# Nanobody replacements against spheroidene monooxygenase

The target was spheroidene monooxygenase from Bacteroidota: MDQITTLTFFKFKNNKFWALKQMGFAQNKLKGVKDLEFYKFLGTGGGQGFSLWPDFSMYAFLGVWKNRDAYKKCFDSFDIFLEYKERADFQRNLELISIKSHGSWNGKNPFKSQKFALRDANKKKAVVLTRATINWNRLFQFWKAVPKASKAIENATGVEFFKGIGEWPFIQQATISIWDNFDSVNKFAYNDKSHSDIIKTTRQNKWYKEDLFSRFYLISDTIKKLN

The starting nanobody, numbered sequentially like the target, was: QVQLVESGGGVVQAGGSLRLSCAASGSNFFLLEMAWYRQAPGNVRRLVAAILYLSGDTNYEDSVRGRFTISRDNAENTVSLQMNSLKPEDTAIYYCNVIYFDGAKKKMYESWGQGTQVTVSS

In silico complex, binder last:
């Protein structure tokens, strides 16, 4: 079975220069790895949500693996991950199962959705990934709207964690959020006017070329002190 | 593509000072990191000092800490290396290095200067 998505946050007290370089240069170190179906080396924004400034102390790795064994084999043994673990102070690892995913990332949707029993849905935490690739000529218009949308999520009932992530320094193209359950996610999605308004504005003005909205069950959330 | 213009090298007596400068130019780019490397004859190129362009965080090789100061001018996309209390061991070719984001190609790149000779005589 059983595609697994992992999102690992690495926090750096030292080695921030090394960490920044990996955003641009580490991609090739995993090219051709068997059973790694999709991956990204990501920066994060300062504070909660989107930010104008990168967080030079925190980076993320997104991996989409054929199964958990492929994940553990690669993540525990490949040089690039050993280098991260050697240099970072903390690691937070999220293991995720895709429930519903719409849109694309680099031309395809990497997440294979799985069904879970509805009985368990309200007892599991939900993770939401929302991503949009922004046209550069629309950045100013997008950034005028971001504080309102970020505040709306920050104030939402049931949000436990909320962080901007992105493939480029300076630019968080996506958010990742952890919620106490899917009911809280659904209530936010249907009831928040500012989130609804930004979606309408974005489509009307064609701010982005590609979007992605993905929902996951959170299967594991572990924090490890590394150095 | 980002072009680098280096200046400030030369010959100086031990205990003296030099200031190296490197200016980055081009279109549609954002600097992420600027650094100085050096290469003595028969040796590999090694980091001397680096600065994260936006935060101002710096990093120095242990042998130059306290003697060298890296600084930036955000308005001019320029980095400088003030080198004080120079020793003969500091004799090397010094290279400017930048890591930048190209807004048009949407990729990170590394660029190197041509190098400037610093010679410290006894």
């Amino acid at each position: 079975m059983d595609q697994i998505t992992t999102l690992t946050f690495f926090k750096f007290k030292n080695n921030k220069f090394w960490a920044l370089k990996q955003m641009g240069f580490a991609q090739n170190k995993l090219k051709g790895v068997k059973d790694l179906e999709f991956y990204k080396f990501l920066g994060t924004g300062g504070g909660q949500g989107f930010s104008l400034w990168p967080d030079f102390s925190m980076y993320a790795f997104l991996g989409v693996w054929k199964n958990r064994d492929a994940y553990k084999k690669c993540f525990d043994s490949f040089d690039i991950f050993l280098e991260y673990k050697e240099r970072a102070d903390f690691q937070r690892n999220l293991e995720l199962i895709s429930i519903k995913s719409h849109g694309s990332w680099n031309g395809k949707n990497p997440f294979k959705s799985q069904k879970f029993a509805l009985r368990d849905a309200n007892k599991k935490k939900a993770v939401v990934l929302t991503r949009a690739t922004i046209n550069w000529n629309r950045l100013f218009q997008f950034w005028k709207a971001v504080p309102k949308a970020s505040k709306a999520i920050e104030n939402a009932t049931g949000v436990e964690f909320f962080k901007g992530i992105g493939e480029w320094p300076f630019i968080q193209q996506a958010t990742i959020s952890i919620w106490d359950n899917f009911d809280s996610v659904n209530k936010f999605a249907y009831n928040d006017k500012s989130h609804s308004d930004i979606i309408k504005t974005t489509r009307q003005n064609k701010w982005y070329k590609e979007d992605l909205f993905s929902r996951f069950y959170l299967i594991s959330d572990t924090i490890k002190k590394l150095n | 593509q980002v072009q680098l213009v280096e200046s400030g090298g030369g010959v100086v007596q031990a205990g003296g000072s030099l200031r190296l400068s490197c200016a980055a130019s081009g279109s549609n780019f954002f600097l992420l990191e600027m650094a100085w490397y050096r290469q003595a004859p028969g040796n590999v190129r090694r980091l001397v000092a680096a600065i994260l362009y936006l935060s101002g965080d710096t990093n120095y090789e242990d042998s130059v800490r306290g003697r060298f100061t890296i600084s930036r001018d955000n308005a001019e996309n320029t980095v400088s290396l003030q080198m004080n209390s120079l020793k003969p061991e500091d004799t090397a070719i010094y290279y400017c290095n930048v890591i930048y984001f190209d807004g048009a190609k949407k990729k990170m790149y590394e660029s190197w200067g041509q190098g400037t000779q610093v010679t410290v005589s006894s």

Every structure and outcome here was computed, and none was confirmed by experiment.

## Round 1: F101L, A104V and K106R

The F101L/A104V/K106R form was predicted to perform worse than the starting design, which remained the incumbent. In the original CDR3, Phe101 and Lys106 lay against target Trp136 and Trp168, while Ala104 made no lasting contact. The variant could not be placed reliably, leaving the cause unresolved.

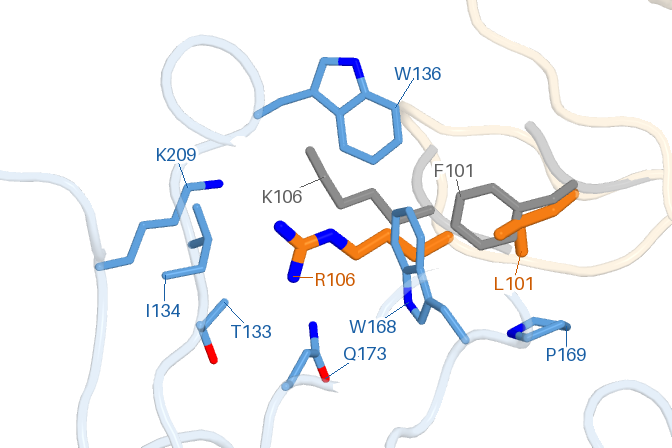
K106R and F101L near target Trp136, Trp168 and Pro169, with old side chains gray, new ones orange and target residues blue. Only one of the repeated predictions is pictured each time, with dashes for its possible hydrogen bonds; the text goes by what most predictions agree on, which may be fewer bonds.

## Round 2: F101L

On its own, F101L hurt predicted binding and was dropped. The phenyl ring had rested against target Trp136, Trp168 and Pro169. Leucine may have covered that patch less well in this background, though its placement was uncertain.

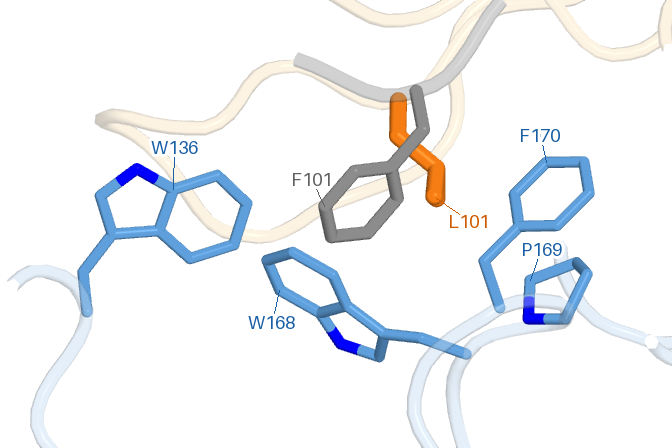
F101L with target Trp136, Trp168, Pro169 and Phe170.

## Round 3: L54I

Introducing L54I into CDR2 left predicted binding about the same, and the incumbent stayed. Leu54 sat among target Trp53, Pro54, Phe56 and Phe170. Isoleucine preserves size and hydrophobicity, but without a dependable model the apparent tolerance was tentative.

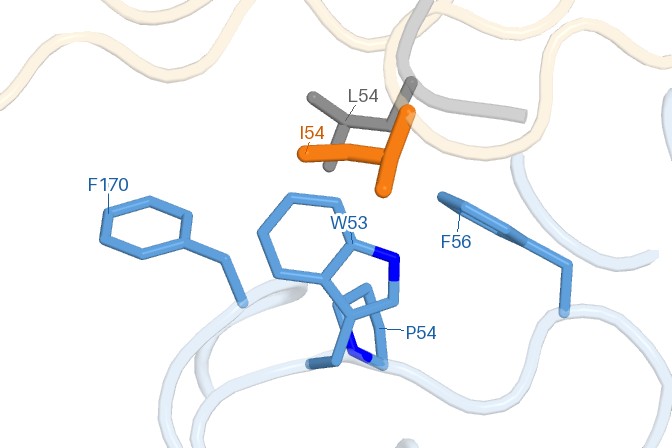
L54I with target Trp53, Pro54, Phe56 and Phe170.

## Round 4: E33Y and F101A

The E33Y/F101A form fared worse than the incumbent in the prediction and was discarded. It gave up both the Phe101 ring and CDR1 Glu33, which had touched target Phe17 and formed a salt bridge with target Lys21. No trustworthy arrangement emerged to show which mattered.

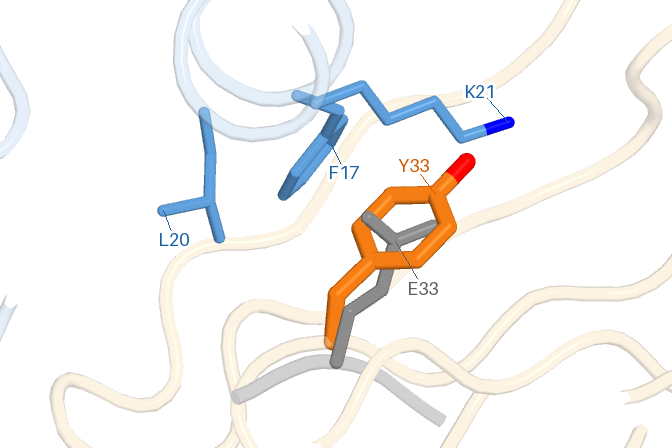
E33Y with target Phe17, Leu20 and Lys21.

## Round 5: S55T, A104P and K106R

Together, S55T, A104P and K106R helped predicted binding, giving a new incumbent. In CDR2, Thr55 kept serine's contact with target Phe56. Pro104 reached target Trp136, which alanine had not, and may have stiffened CDR3. Arg106 kept the backbone hydrogen bond to target Trp168 but lost lysine's packing, while binder Met108 traded target Met23 for Leu20. No single replacement could be credited.

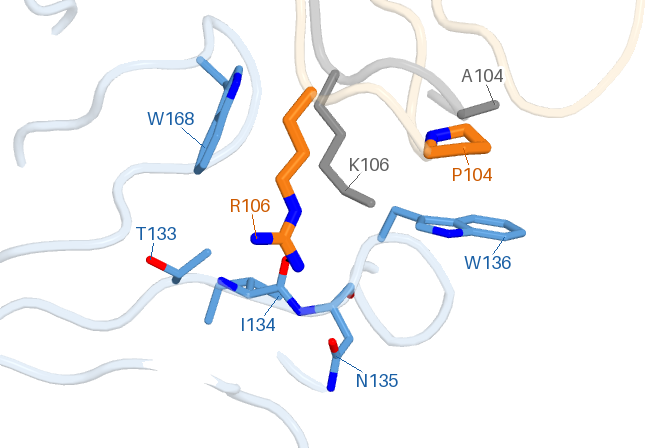
K106R and A104P with target Ile134, Asn135, Trp136 and Trp168.

## Round 6: E33Q and Y53T

Adding E33Q and Y53T improved modelled binding, and both were carried forward. Gln33 stayed against target Phe17 but gave up the salt bridge to target Lys21, which binder Glu110 now supplied. Binder Phe101 and Met108 also gained contact with target Pro169 and Met23, respectively. CDR2 position 53 had no stable partner either way. Lys21 may have been better served from CDR3, but the replacements were not separated.

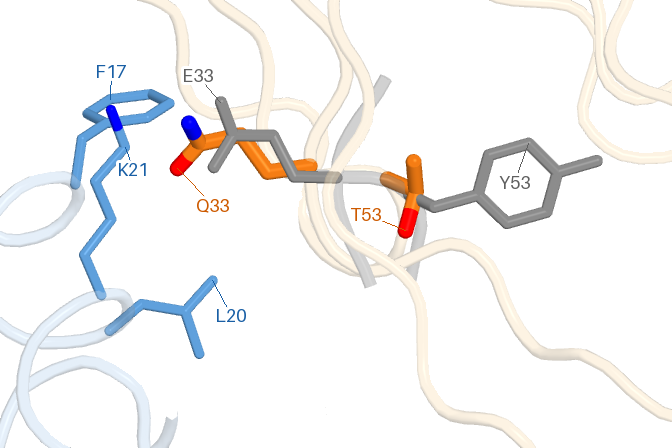
E33Q and Y53T with target Phe17, Leu20 and Lys21.

## Round 7: L54A, F101M and R106L

The L54A/F101M/R106L form was predicted to perform far worse than the incumbent and was rejected. It trimmed Leu54 back from its aromatic cluster and removed the Phe101 ring from beside target Trp168. Leu106 also could not offer arginine's hydrogen bond to the target Ile134 backbone, although it removed a positive charge near target Lys209. The complex was too uncertain to apportion the loss.

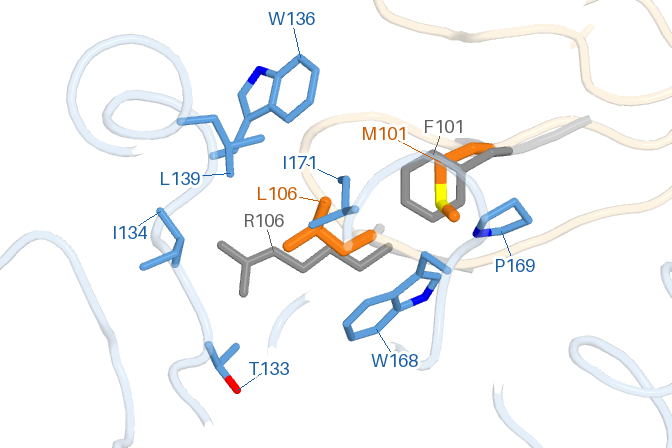
R106L and F101M with target Ile134, Trp168, Pro169 and Ile171.

## Round 8: L32Q and I99V

The pair L32Q and I99V hurt computed binding and was not kept. In CDR1, Gln32 retained target Pro169 and Phe170 but lost leucine's contact with Leu20. In CDR3, Val99 still met target Lys21 and Phe25. Binder Phe30 and Met108 came away from target Phe170 and Phe25, respectively. A polar amide and a shorter side chain may each have loosened this largely hydrophobic surface.

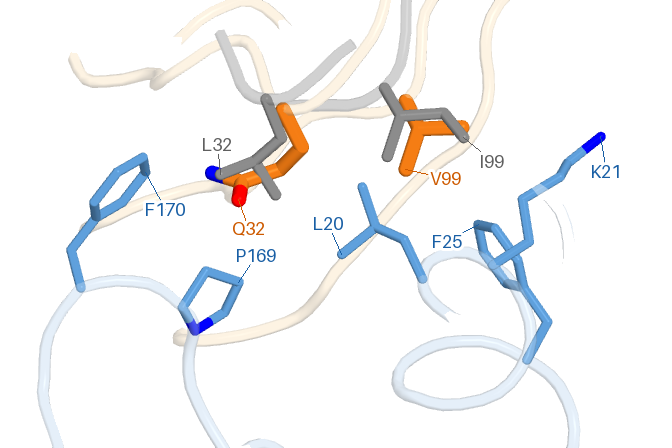
L32Q and I99V with target Leu20, Lys21, Phe25, Pro169 and Phe170.

## Round 9: Q33A

Introducing Q33A improved predicted binding, and this became the incumbent. Alanine still touched target Phe17, and binder Ala35 and Leu47 now joined it there as Asn59 withdrew. Binder Asp57 also settled against target Lys16. The smaller side chain probably let the Phe17 ring sit closer to the nanobody's surface.

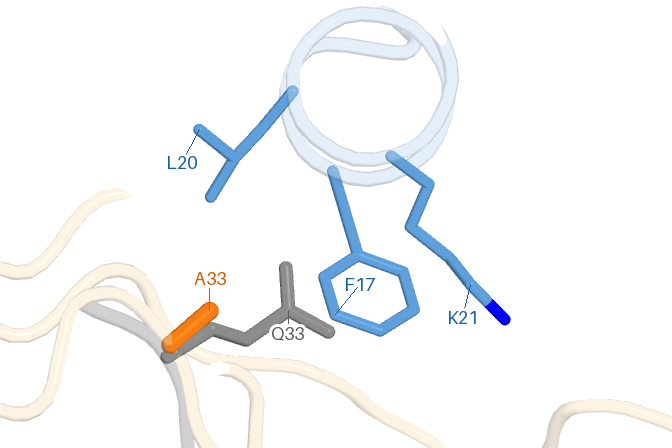
Q33A with target Phe17, Leu20 and Lys21.

## Round 10: F101L, G103L and Y109E

The F101L/G103L/Y109E form was predicted to be on a par with the incumbent, which was retained. Phe101 had lain against target Trp168 and Ile171, whereas leucine only grazed Pro169. Leu103 lost glycine's faint contact with target Trp136, and Glu109 brushed target Phe25 as tyrosine had. Binder Leu32 also left target Leu20. The contacts did not explain why F101L was tolerated here, unlike in round 2.

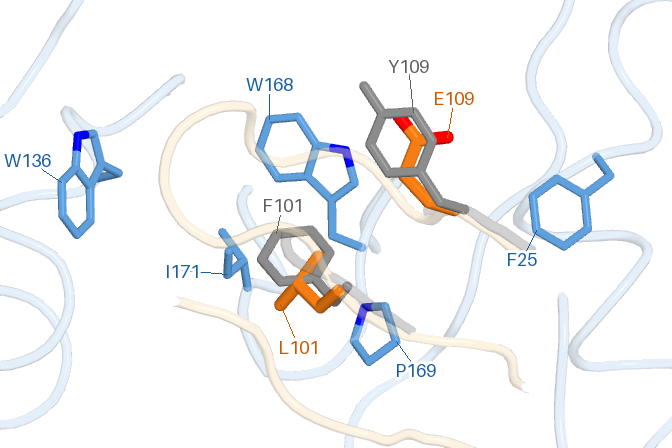
F101L and Y109E with target Phe25, Trp168, Pro169 and Ile171.

## Round 11: F30L, L52E and L54P

Combining F30L, L52E and L54P hurt predicted binding severely, so the incumbent stood. In CDR1, Leu30 still reached target Phe170. In CDR2, Glu52 kept target Phe56 but lost Lys16 and Phe17, while Pro54 lost target Trp53 and Pro54. Binder Asp57 no longer lay along target Lys16. Weakened hydrophobic packing across CDR2 was a plausible cause, though the replacements were confounded.

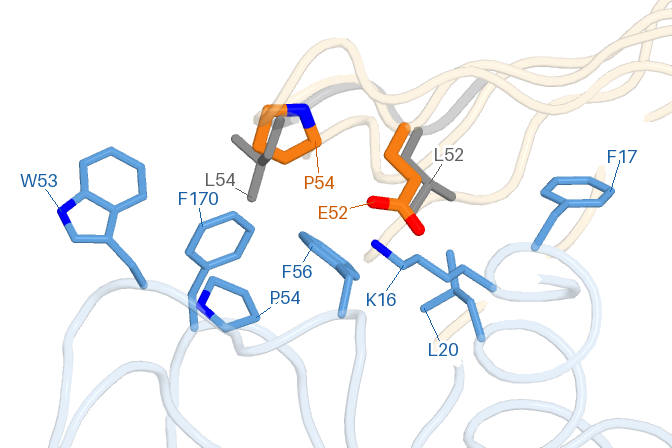
L54P and L52E with target Lys16, Phe17, Trp53, Phe56 and Phe170.

## Round 12: A33F and M108V

Introducing A33F and M108V greatly impaired modelled binding, and neither was kept. Met108 had stretched across target Leu20, Met23, Gly24 and Phe25, a span that short, branched valine would struggle to cover. Phe33 may also have crowded target Phe17. Both ideas remained conjecture because the variant had no credible docked position.

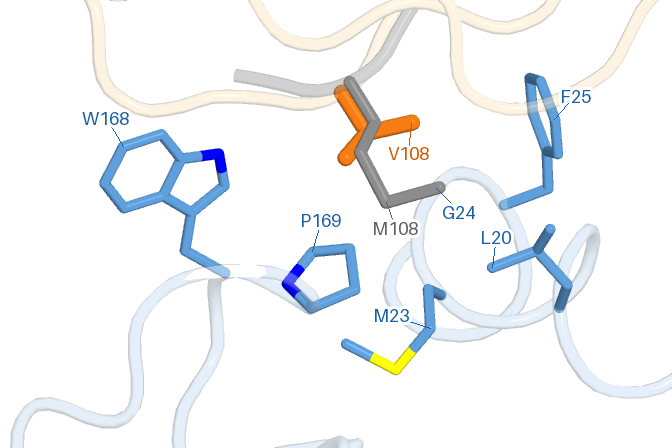
M108V with target Leu20, Met23, Gly24 and Phe25.

## Round 13: E110L

The E110L form was predicted to perform far worse than the incumbent and was discarded. Leucine preserved this CDR3 position's contact with target Phe25 but could not form the salt bridge to target Lys21. With nothing else replaced, the result strongly suggested that the charge pair mattered.

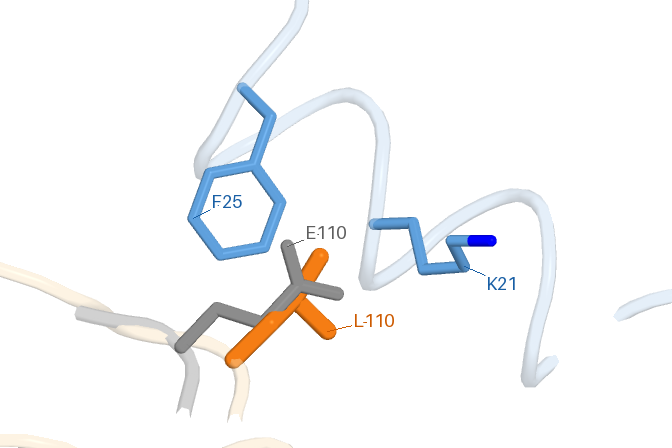
E110L with target Lys21 and Phe25.

## Round 14: G103L

Alone, G103L neither helped nor hurt predicted binding, and glycine stayed. It had only skimmed target Trp136, and leucine found no consistent partner. Binder Arg106 lost its hydrogen bond to the target Ile134 backbone, suggesting that this bond was dispensable.

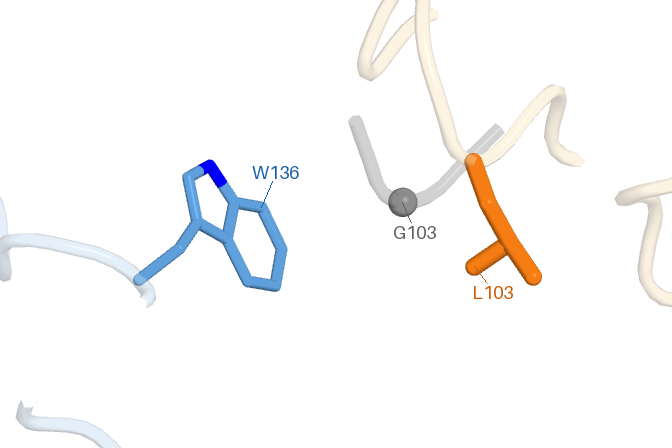
G103L with target Trp136.

## Round 15: L54I

Introduced into the current incumbent, L54I had little effect on computed binding and was not adopted. Isoleucine kept target Trp53, Phe56 and Phe170 but missed Pro54, and binder Leu52 slipped off target Phe17. The aromatic cluster seemed to accept either branching pattern.

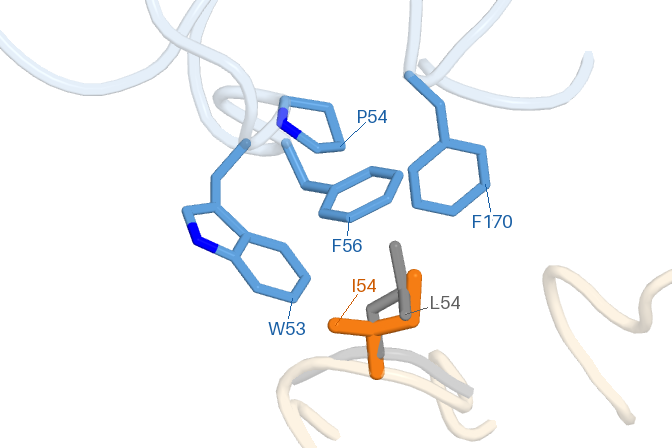
L54I with target Trp53, Pro54, Phe56 and Phe170.

## Round 16: L52S

The L52S form fell far below the incumbent in predicted binding and was rejected. Leucine had bridged target Lys16, Phe17 and Phe56, whereas serine made only glancing contact with Phe56. Binder Asp57 again lost its packing against target Lys16. Together with L52E, this pointed to a need for nonpolar bulk here.

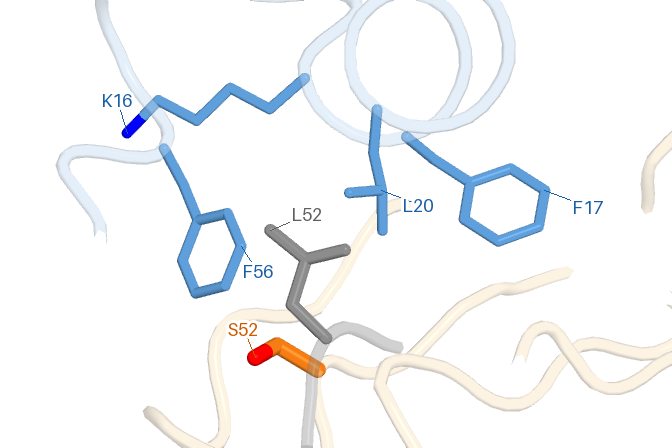
L52S with target Lys16, Phe17, Leu20 and Phe56.

## Round 17: N28F and G103L

The pair N28F and G103L made little difference to predicted binding, leaving the incumbent unchanged. CDR1 position 28 had no persistent target contact as either residue. Leu103 did lie against target Trp136 this time, but that contact, absent in earlier rounds, brought no evident benefit.

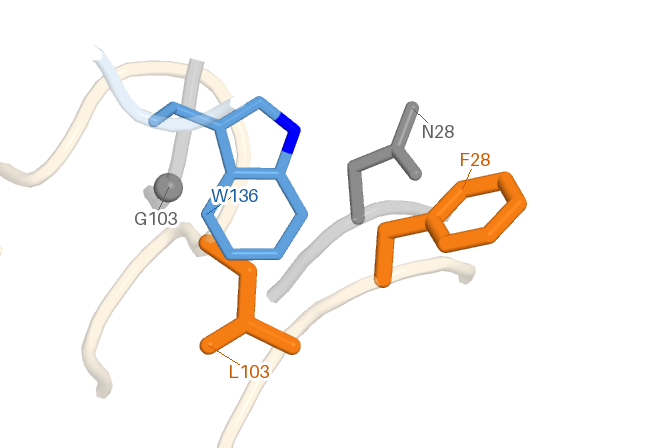
G103L and N28F with target Trp136.

## What the target wants from a binder

The best design came from round 9 and carried E33A, Y53T, S55T, A104P and K106R. It was predicted to bind far better than the start, with moderate confidence in the modelled interface.

Its sequence was: QVQLVESGGGVVQAGGSLRLSCAASGSNFFLLAMAWYRQAPGNVRRLVAAILTLTGDTNYEDSVRGRFTISRDNAENTVSLQMNSLKPEDTAIYYCNVIYFDGPKRKMYESWGQGTQVTVSS

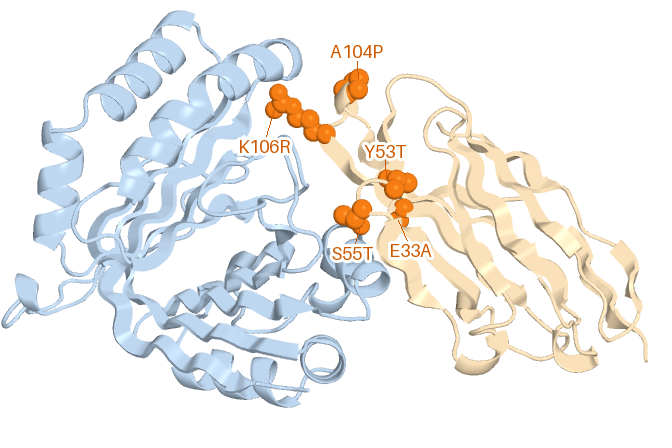
The whole final complex, with the target pale blue, the binder pale orange and side chains that differ from the start as orange spheres.

The predictions favored a broad hydrophobic surface with a well-placed acid. The clearest preferences, each supported by a single replacement, were small alanine at binder position 33 beside target Phe17, nonpolar leucine at 52 between target Phe17 and Phe56, and glutamate at 110 opposite target Lys21. Binder Asp57 supplied another salt bridge, to target Lys16, and framework Tyr37 hydrogen-bonded to Lys21, though neither was varied.

Binder position 54 accepted leucine or isoleucine against target Trp53, Phe56 and Phe170. Evidence from combined replacements favored keeping hydrophobic Leu32, Ile99 and Met108 along the target helix running from Leu20 to Phe25. Phenylalanine was the safer choice at binder position 101, near target Trp168, although its importance depended on context. Thr53, Thr55, Pro104 and Arg106 entered the binder only in groups, so their individual value remained unknown.

The predictions argued against a small or polar residue at binder position 52, loss of the acid at 110 and, less certainly, an aromatic ring at 33. Extra hydrophobic bulk at 28 or 103 offered no predicted gain.